Interviewer: The target is a carrier domain-containing protein from Sphingomonadales.

Target sequence: MKHVSVEELVSLIDTTLCEVSGTGSLSSPVLPDSQMGEPAEWDSLAFIAVFTAVAQKYQVDLADDDAFHFTSVPTMHAFLNEVL

Starting antibody Fv: VH: DVQLQESGPSLVKPSQTLSLTCSVTGDTSGDRYWSWIRKFPGNRLEYMGYVSSRGLKSYNPSLKSRISITRDTSKNQYYLDLNSVTTEDTATYYCANLVLKYWGQGTLVTVSA VL: DIVLTQSPATLSVTPGNSVSLSCRASQSLGPFLHWYQQKSHESPRLLIKAVSGLESGIPSRFSGSGSGTDFTLSINSVETEDFGMYFCQQNFNELPTFGGGTKLEIK

A model of the two together, with the target as the first chain:
């Protein structure tokens, strides 16, 4: 049984946002209760990158229909621990 | 292509349970979430909830104590049960996939003594 | 709940003219804003997915735009078949909600 910690997920999101935006630091930190729009770098383009990064890291079979779980750390965390 | 069709009673008495069936046919391989939506007189749409192929469920909080959405995967059918109905539950009920691309034709349910 | 406010409530237009319908959200939605048409006695029909994505089979006179909290559905050169109700819908979180709708009617 695979468990994803909030800290692990925050780190993955932070790394992905930095990579997509091309910056070494974000306008605000990714926190356990963060959602799209805060940090500002977590925009529609970054959303796609985060979705892809999660699918790759956890080898989970994601469909487009799963996308609405990926708008915040809490909903991503709950979804991943339910399906993994 | 996916086709959805609602079935069930058109008249239900107050305090009873409204039970509807959504029958799904066609190629459902790309759809993992199945929803119920209702349209009240006056054109207000309300999302009621979904069930997923993985067993995830989510219900509108305003209905949470009264609603149950279930699935029979062997029949490709989805069921809505809404308990303790009142006249305020009179609406056209639709089933749809999650992204609301495929809709049933809708069924009007009147709650009346 | 994420509230979607559509304006105007009714829009009267002569066929051939162009119109824009507004949807405003109570919070930023990213790409999670969609547009539907519902004609009399029909089920809703998806027009625009994810703000600007034209759904297959929908005429190109329909387009979507916007970001953040402000979104627009545009219909270039309205045709008689376009009259009916238009709804925006969000699925940013686990409770999808709909706007109150805009009725597009003949002037």
């Amino acid at each position: 049984m695979k468990h994803v910690s909030v800290e692990e997920l925050v780190s993955l999101i932070d790394t992905t946002l930095c990579e997509v935006s091309g910056t070494g630091s974000l306008s605000s930190p990714v926190l356990p209760d963060s959602q799209m729009g805060e940090p500002a770098e977590w925009d529609s383009l970054a959303f796609i990158a985060v979705f892809t990064a999660v699918a790759q890291k956890y080898q989970v079979d994601l469909a487009d229909d799963d996308a609405f779980h990926f708008t915040s750390v809490p909903t991503m965390h709950a979804f991943l621990n339910e399906v993994l | 292509d996916v086709q959805l069709q609602e079935s069930g009673p058109s008249l239900v008495k107050p305090s009873q349970t409204l039970s509807l069936t959504c029958s799904v046919t066609g190629d459902t391989s790309g759809d993992r979430y199945w929803s119920w939506i209702r349209k009240f007189p006056g054109n207000r749409l309300e999302y009621m909830g979904y069930v997923s192929s993985r067993g995830l469920k989510s219900y509108n909080p305003s209905l949470k104590s009264r609603i149950s959405i279930t699935r029979d995967t062997s029949k490709n059918q989805y069921y809505l049960d809404l308990n303790s109905v009142t006249t305020e539950d009179t609406a056209t009920y639709y089933c749809a996939n999650l992204v609301l691309k495929y809709w049933g034709q809708g069924t009007l349910v009147t709650v009346s003594a | 709940d994420i509230v979607l406010t559509q304006s105007p409530a009714t829009l009267s237009v002569t066929p051939g003219n162009s119109v824009s319908l507004s949807c405003r959200a109570s919070q930023s939605l990213g790409p999670f804003l969609h547009w539907y048409q519902q004609k009399s006695h029909e089920s809703p029909r998806l027009l625009i997915k994810a703000v600007s994505g034209l759904e297959s089979g929908i005429p190109s006179r329909f387009s979507g735009s916007g970001s953040g909290t402000d979104f627009t559905l545009s219909i270039n050169s309205v045709e008689t078949e376009d009259f009916g109700m238009y709804f925006c819908q969000q699925n940013f979180n686990e409770l999808p909600t709909f706007g109150g709708g805009t009725k597009l009617e003949i002037k």

Every structure and binding effect here comes from computation, with nothing measured at the bench.

Numbering sequentially along each chain, what does VH Tyr33→Val do?

Designer: Tyr33 packs against target Asp65, Asp66 and Phe68 and hydrogen-bonds to Asp66 and His69. With valine, predicted affinity decreases sharply, and no reliable bound structure emerges. A short, nonpolar side chain probably cannot replace either the ring's broad surface or its hydroxyl. The starting design remains the parent.

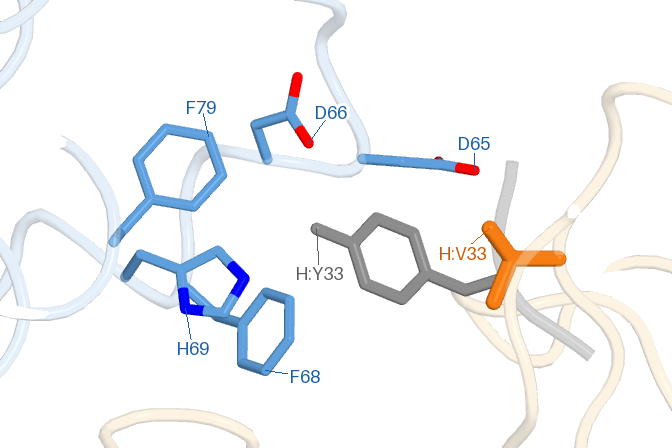
VH Tyr33→Val is overlaid on the parent's pose near target Asp65, Asp66, Phe68 and His69, with the old side chain gray, the new one orange and target residues blue. Dashes in these pictures mark polar contacts in a single prediction; the text goes by what most predictions agree on, which may be fewer bonds.

Interviewer: What about VH Val99→Ile?

Designer: Val99, in CDR-H3, only grazes target Asp65. The design ranks about the same and is set aside. Isoleucine also just brushes Asp65, and extra hydrocarbon presumably offers a carboxylate little.

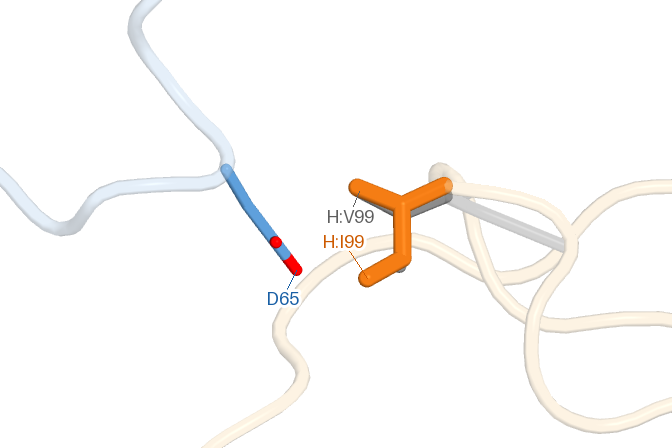
VH Val99→Ile is shown beside target Asp65.

Interviewer: And VH Leu56→Ile?

Designer: Leu56, in CDR-H2, rests on target Phe79 and Glu82. Predicted affinity is essentially unchanged, so the parent stays. Isoleucine keeps the same contacts, suggesting that this patch accepts either branching pattern.

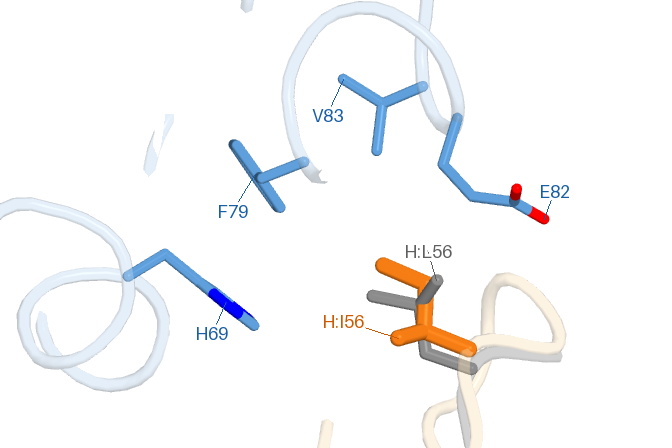
VH Leu56→Ile is shown with target His69, Phe79, Glu82 and Val83.

Interviewer: How does VL Phe92→His + Asn93→Phe fare?

Designer: Both sit in CDR-L3. Phe92 packs on target Gln35, Met36 and Thr71, and its backbone hydrogen-bonds to Thr71, while Asn93 scarcely reaches target Phe68. The design ranks far worse and is dropped, with its placement on the target uncertain. Histidine's smaller, more polar ring may suit Met36 poorly, though the added bulk at 93 could also be responsible.

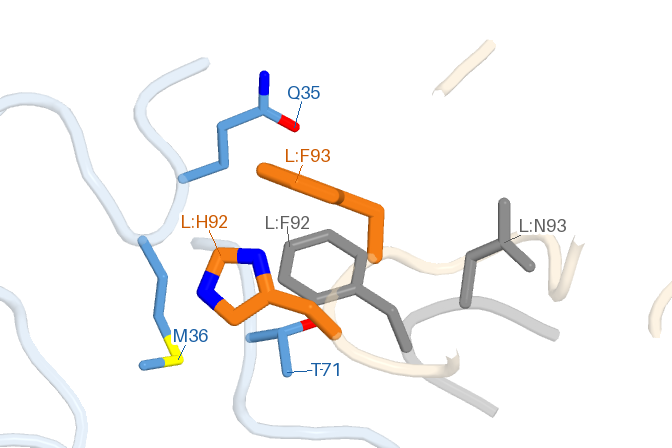
VL Phe92→His + Asn93→Phe is shown with target Gln35, Met36 and Thr71.

Interviewer: Suppose the pair is VH Arg54→Ile + VL Phe92→His.

Designer: Besides Phe92, that replaces an arginine that forms a salt bridge with target Asp66, hydrogen-bonds to the Asp61 backbone and packs on Val83. The modelled interface deteriorates severely, leaving no trustworthy pose, and neither substitution is kept. The histidine shared with the previous design is a suspect, but isoleucine also gives up arginine's polar bonds.

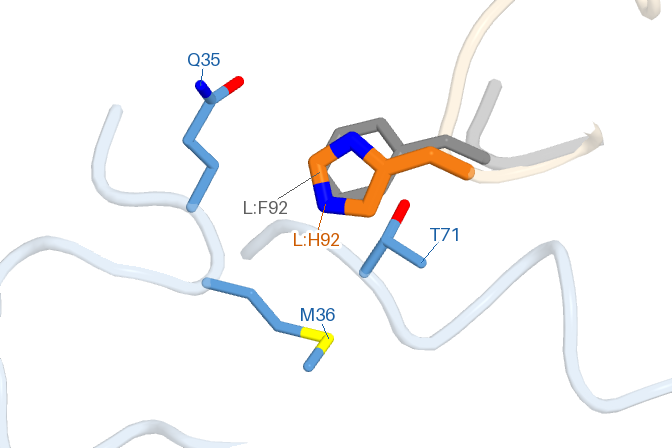
VL Phe92→His is overlaid on the parent's pose near target Gln35, Met36 and Thr71.

Interviewer: What happens with VH Arg54→Tyr + VL Pro31→Leu?

Designer: Arg54 again gives up its links to target Asp61, Asp66 and Val83, and Pro31, in CDR-L1, lies against target Ser44. Predicted affinity holds roughly steady, and the parent is retained. Tyr54 hydrogen-bonds to Asp66 and packs on it, Phe79 and Val83, while VH Leu56 loses Phe79. Leu31 still meets Ser44. A positive charge at 54 seems dispensable here, perhaps because tyrosine compensates with its hydroxyl and ring.

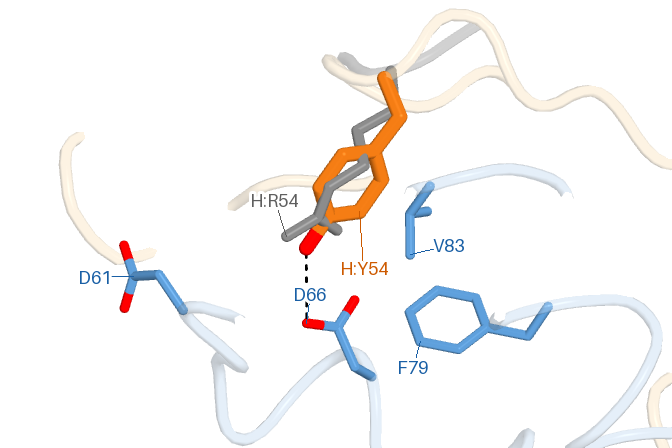
VH Arg54→Tyr is shown with target Asp61, Asp66, Phe79 and Val83.

Interviewer: Take VH Tyr33→Asn + VL Gly30→Tyr.

Designer: Tyr33 lies across target Asp65, Asp66, Phe68 and His69, whereas Gly30 hardly touches target Ser44. This pair is expected to reduce affinity greatly and is discarded. No dependable complex is predicted. Asparagine can hydrogen-bond but probably lacks tyrosine's reach and surface, which fits the valine result, although the VL substitution may contribute.

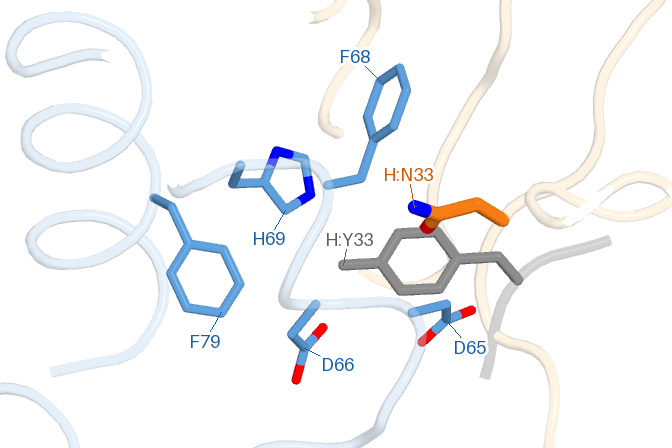
VH Tyr33→Asn is shown with target Asp65, Asp66, Phe68 and His69.

Interviewer: And VL Phe32→Ser + Glu94→Thr?

Designer: Phe32 packs against target Met36, Phe47 and Thr71, and Glu94 hydrogen-bonds to target His69. The ranking is much worse, with no convincing pose, so the parent stands. Serine would leave a largely hydrophobic patch uncovered, a plausible cause that cannot be separated from the loss of Glu94.

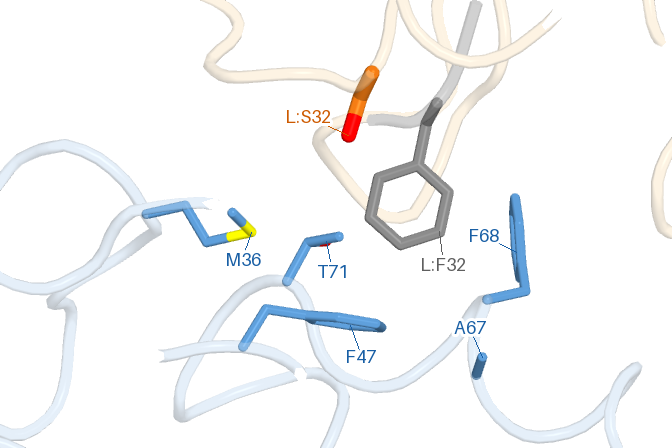
VL Phe32→Ser is shown with target Met36, Phe47, Ala67, Phe68 and Thr71.

Interviewer: What does VH Gly30→Phe do?

Designer: Gly30, in CDR-H1, makes only glancing contact with target Asp65. The modelled interface is no better or worse, and the substitution is not adopted. Phenylalanine barely reaches Asp65 either, so its ring apparently finds nothing to pack against.

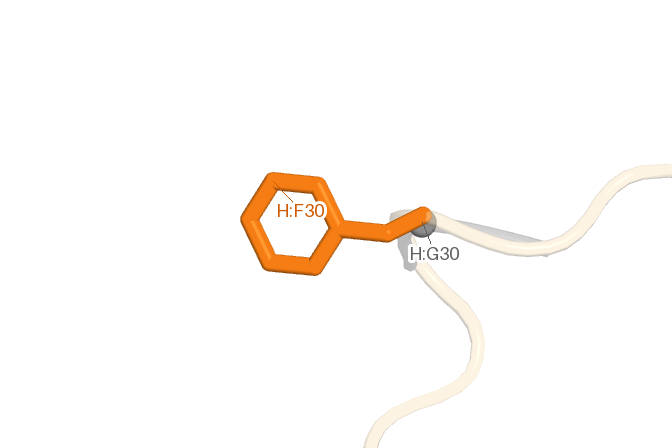
VH Gly30→Phe is shown with no target residue close enough to draw.

Interviewer: How about VH Arg54→Lys + Leu56→Ile?

Designer: Arg54 engages target Asp61, Asp66 and Val83, and Leu56 covers Phe79 and Glu82. Predicted affinity decreases steeply, the binding mode becomes unclear, and the pair is rejected. Since Ile56 alone was neutral, lysine is the likely cause. Charge evidently is not enough: arginine and tyrosine both combine hydrogen bonding with a flat surface, which lysine lacks.

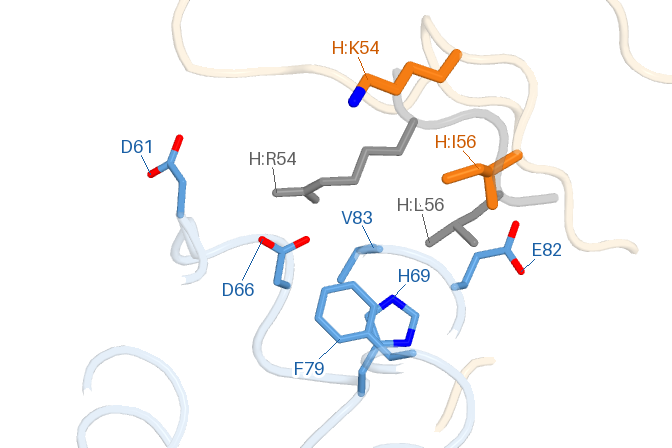
VH Arg54→Lys + Leu56→Ile is overlaid on the parent's pose near target Asp61, Asp66, Phe79, Glu82 and Val83.

Interviewer: What comes of VH Val99→Gln + VL Glu94→Pro?

Designer: Val99 skims target Asp65, and Glu94 holds a hydrogen bond to target His69. The design ranks better and becomes the parent. Gln99 hydrogen-bonds to Asp65, Pro94 packs on target Thr75, and VL Asn91 gains contact with target Phe68. Meanwhile, VH Arg32 loses its salt bridge to target Asp66, and VH Tyr33 and Tyr50 come off Phe68. An amide should suit Asp65 better than valine or isoleucine, and removing glutamate may help against an acidic target, but neither substitution is tested alone.

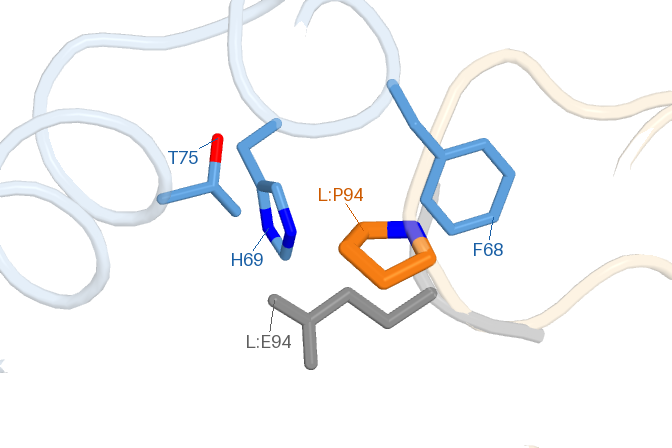
VL Glu94→Pro is shown with target Phe68, His69 and Thr75.

Interviewer: On that parent, what about VL Phe32→Glu + Phe92→Gln?

Designer: These rings flank target Met36 and Thr71, with Phe32 also reaching Phe47 and Phe92 reaching Gln35. The modelled interface deteriorates badly, so both phenylalanines stay. Glu32 makes no consistent contact, and Gln92 only brushes target Phe68. Polar side chains seem poor replacements on this hydrophobic surface, though their individual costs are unknown.

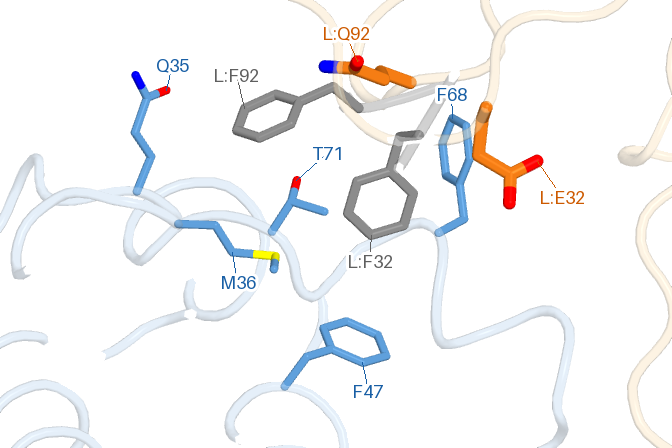
VL Phe32→Glu + Phe92→Gln is shown with target Gln35, Met36, Phe47, Phe68 and Thr71.

Interviewer: And VH Leu98→Gly + VL Pro31→Phe?

Designer: Leu98, in CDR-H3, packs on target Asp65 and Phe68, while Pro31 now lightly touches target Met36 and Ser44. Predicted affinity increases, making this the new parent. Gly98 has no stable contact, but Phe31 packs on Ser44 and Phe47. VH Arg32 regains its salt bridge to target Asp66, and VH Tyr33 and Tyr50 return to Phe68. Glycine may give these neighbours room to settle, or the new ring may supply the gain, or both.

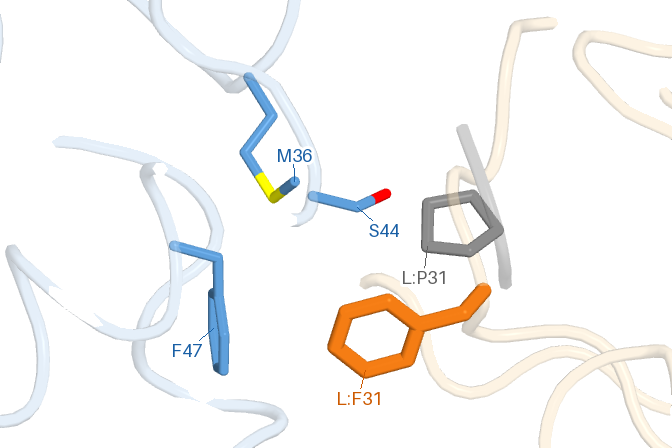
VL Pro31→Phe is shown with target Met36, Ser44 and Phe47.

Interviewer: What does VL Gly30→Met do?

Designer: Gly30 sits at the rim, just touching target Ser44. No appreciable change in affinity is expected, and glycine is retained. Methionine reaches target Met36 and Asp43, but VL Phe32 loses its packing on target Ala67, so gain and loss may cancel.

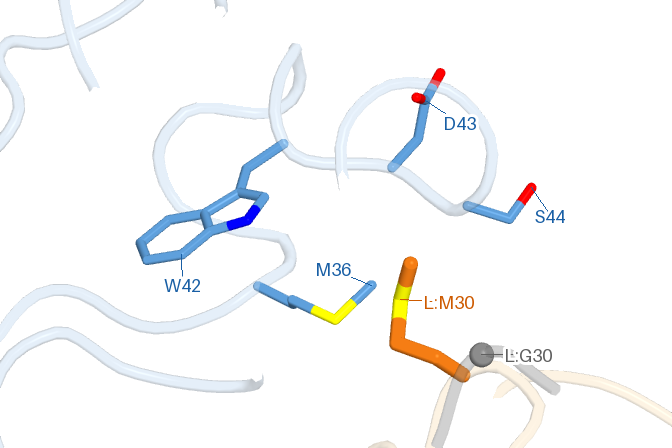
VL Gly30→Met is shown with target Met36, Trp42, Asp43 and Ser44.

Interviewer: How does VH Arg32→Tyr + VL Phe32→His fare?

Designer: VH Arg32 forms salt bridges with target Asp61 and Asp66, packs on Ala63, and hydrogen-bonds to Asp61's backbone and, through its own backbone, to Asp65. VL Phe32 covers target Met36, Phe47, Ala67 and Thr71. The design ranks far below the parent and is abandoned, with no credible pose. Tyrosine cannot form those salt bridges, and histidine is less hydrophobic than phenylalanine, so either could be to blame.

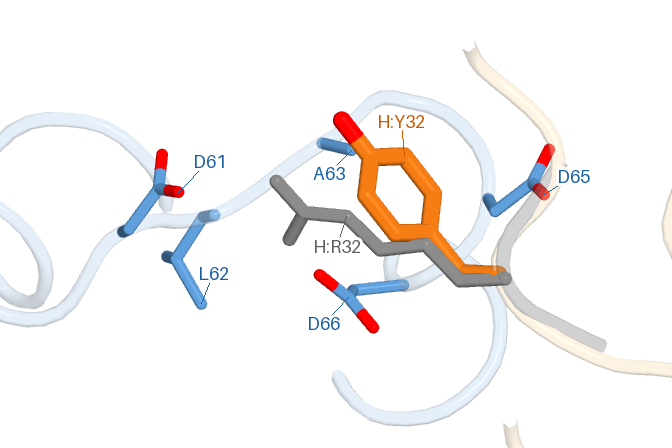
VH Arg32→Tyr is overlaid on the parent's pose near target Asp61, Ala63, Asp65 and Asp66.

Interviewer: What about VH Asp31→Asn + Tyr33→Met?

Designer: Asp31 sits close to the like charge of target Asp65, and Tyr33 hydrogen-bonds to target Asp66 and His69 while packing on Phe68. A large decrease in affinity is predicted, with no well-defined complex, and the parent is unchanged. Asparagine should ease the repulsion, so suspicion falls on methionine, which, like valine and asparagine at 33, lacks tyrosine's ring and hydroxyl.

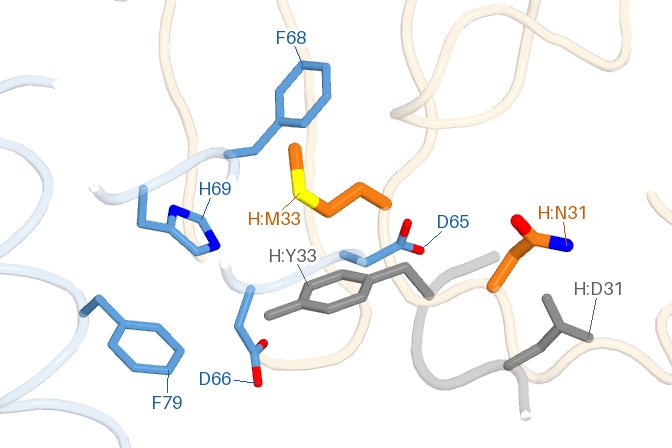
VH Asp31→Asn + Tyr33→Met is shown with target Asp65, Asp66, Phe68 and His69.

Interviewer: And VH Asp31→Arg + Arg32→Lys?

Designer: Asp31 neighbours target Asp65, and Arg32 bridges target Asp61 and Asp66. The pair is expected to reduce affinity substantially and is not carried forward. Its pose is unresolved. Lysine may be unable to span the aspartates as arginine's broad guanidinium group does. However, both designs replacing Asp31 rank poorly, so a role for that residue cannot be excluded.

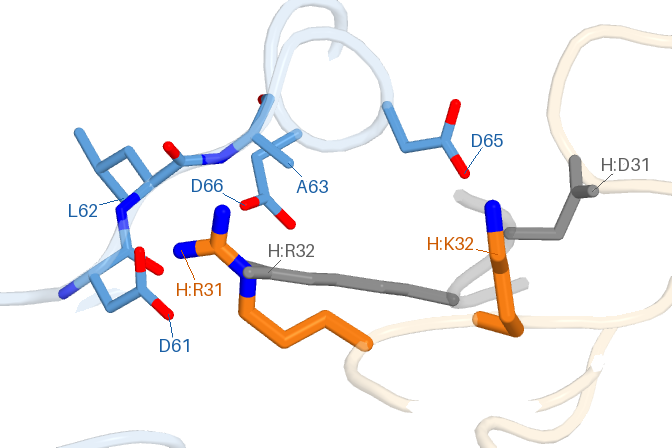
VH Asp31→Arg + Arg32→Lys is overlaid on the parent's pose near target Asp61, Ala63, Asp65 and Asp66.

Interviewer: What happens with VL Pro96→Ile?

Designer: Pro96, in CDR-L3, has no persistent contact with the target. The modelled interface improves, and the substitution is kept. Isoleucine makes no steady contact either, so direct contacts do not explain the gain. An effect on loop shape is one possibility.

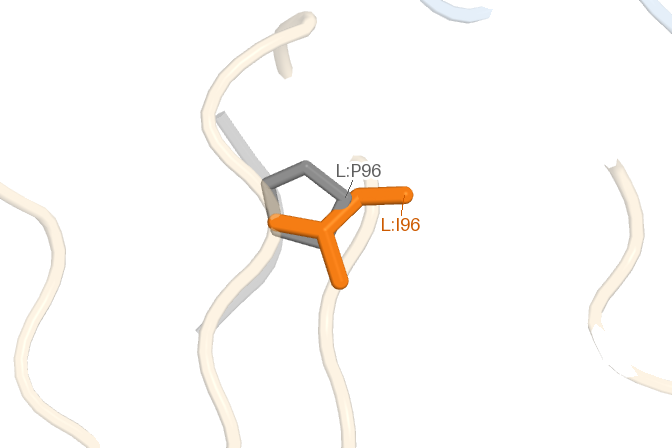
VL Pro96→Ile is shown with no target residue close enough to draw.

Interviewer: Which design is best overall?

Designer: That one, which combines VH Leu98→Gly + Val99→Gln with VL Pro31→Phe + Glu94→Pro + Pro96→Ile. It ranks far better than the start, and its interface is confidently predicted.

Final sequences: VH: DVQLQESGPSLVKPSQTLSLTCSVTGDTSGDRYWSWIRKFPGNRLEYMGYVSSRGLKSYNPSLKSRISITRDTSKNQYYLDLNSVTTEDTATYYCANGQLKYWGQGTLVTVSA VL: DIVLTQSPATLSVTPGNSVSLSCRASQSLGFFLHWYQQKSHESPRLLIKAVSGLESGIPSRFSGSGSGTDFTLSINSVETEDFGMYFCQQNFNPLITFGGGTKLEIK

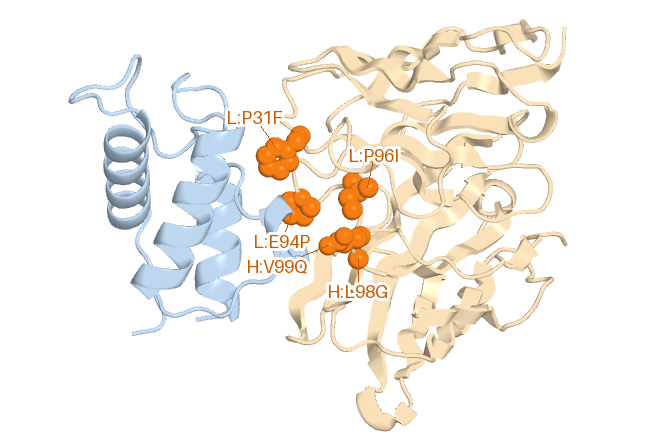
The whole final complex is shown with the target pale blue, the binder pale orange and side chains that differ from the start as orange spheres.

Interviewer: So what does this target want from a binder?

Designer: Against the target's acidic stretch of Asp61, Asp65 and Asp66, the predictions favor hydrogen-bond donors with reach and, in the core, a flat surface: arginine at VH 32, tyrosine at VH 33, and arginine or possibly tyrosine at VH 54. Glutamine at VH 99 adds a bond to Asp65.

Elsewhere they favor packing. Phenylalanines at VL 32 and 92 cover the target's Met36 and Thr71 patch, and VL Phe31 rests on Ser44. Target Phe68 is surrounded by VH Tyr33 and Tyr50 and by VL Asn91 and Pro94, which ends up there rather than on Thr75. Leucine or isoleucine at VH 56 suits target Phe79 and Glu82. The best design also has glycine at VH 98 and isoleucine at VL 96, neither in steady contact.

The predictions argue against replacing VH Tyr33, swapping lysine for either interface arginine, or making VL 32 and 92 polar, though most of that evidence comes from paired substitutions. Simply adding bulk at position 30 of either chain brings no predicted gain.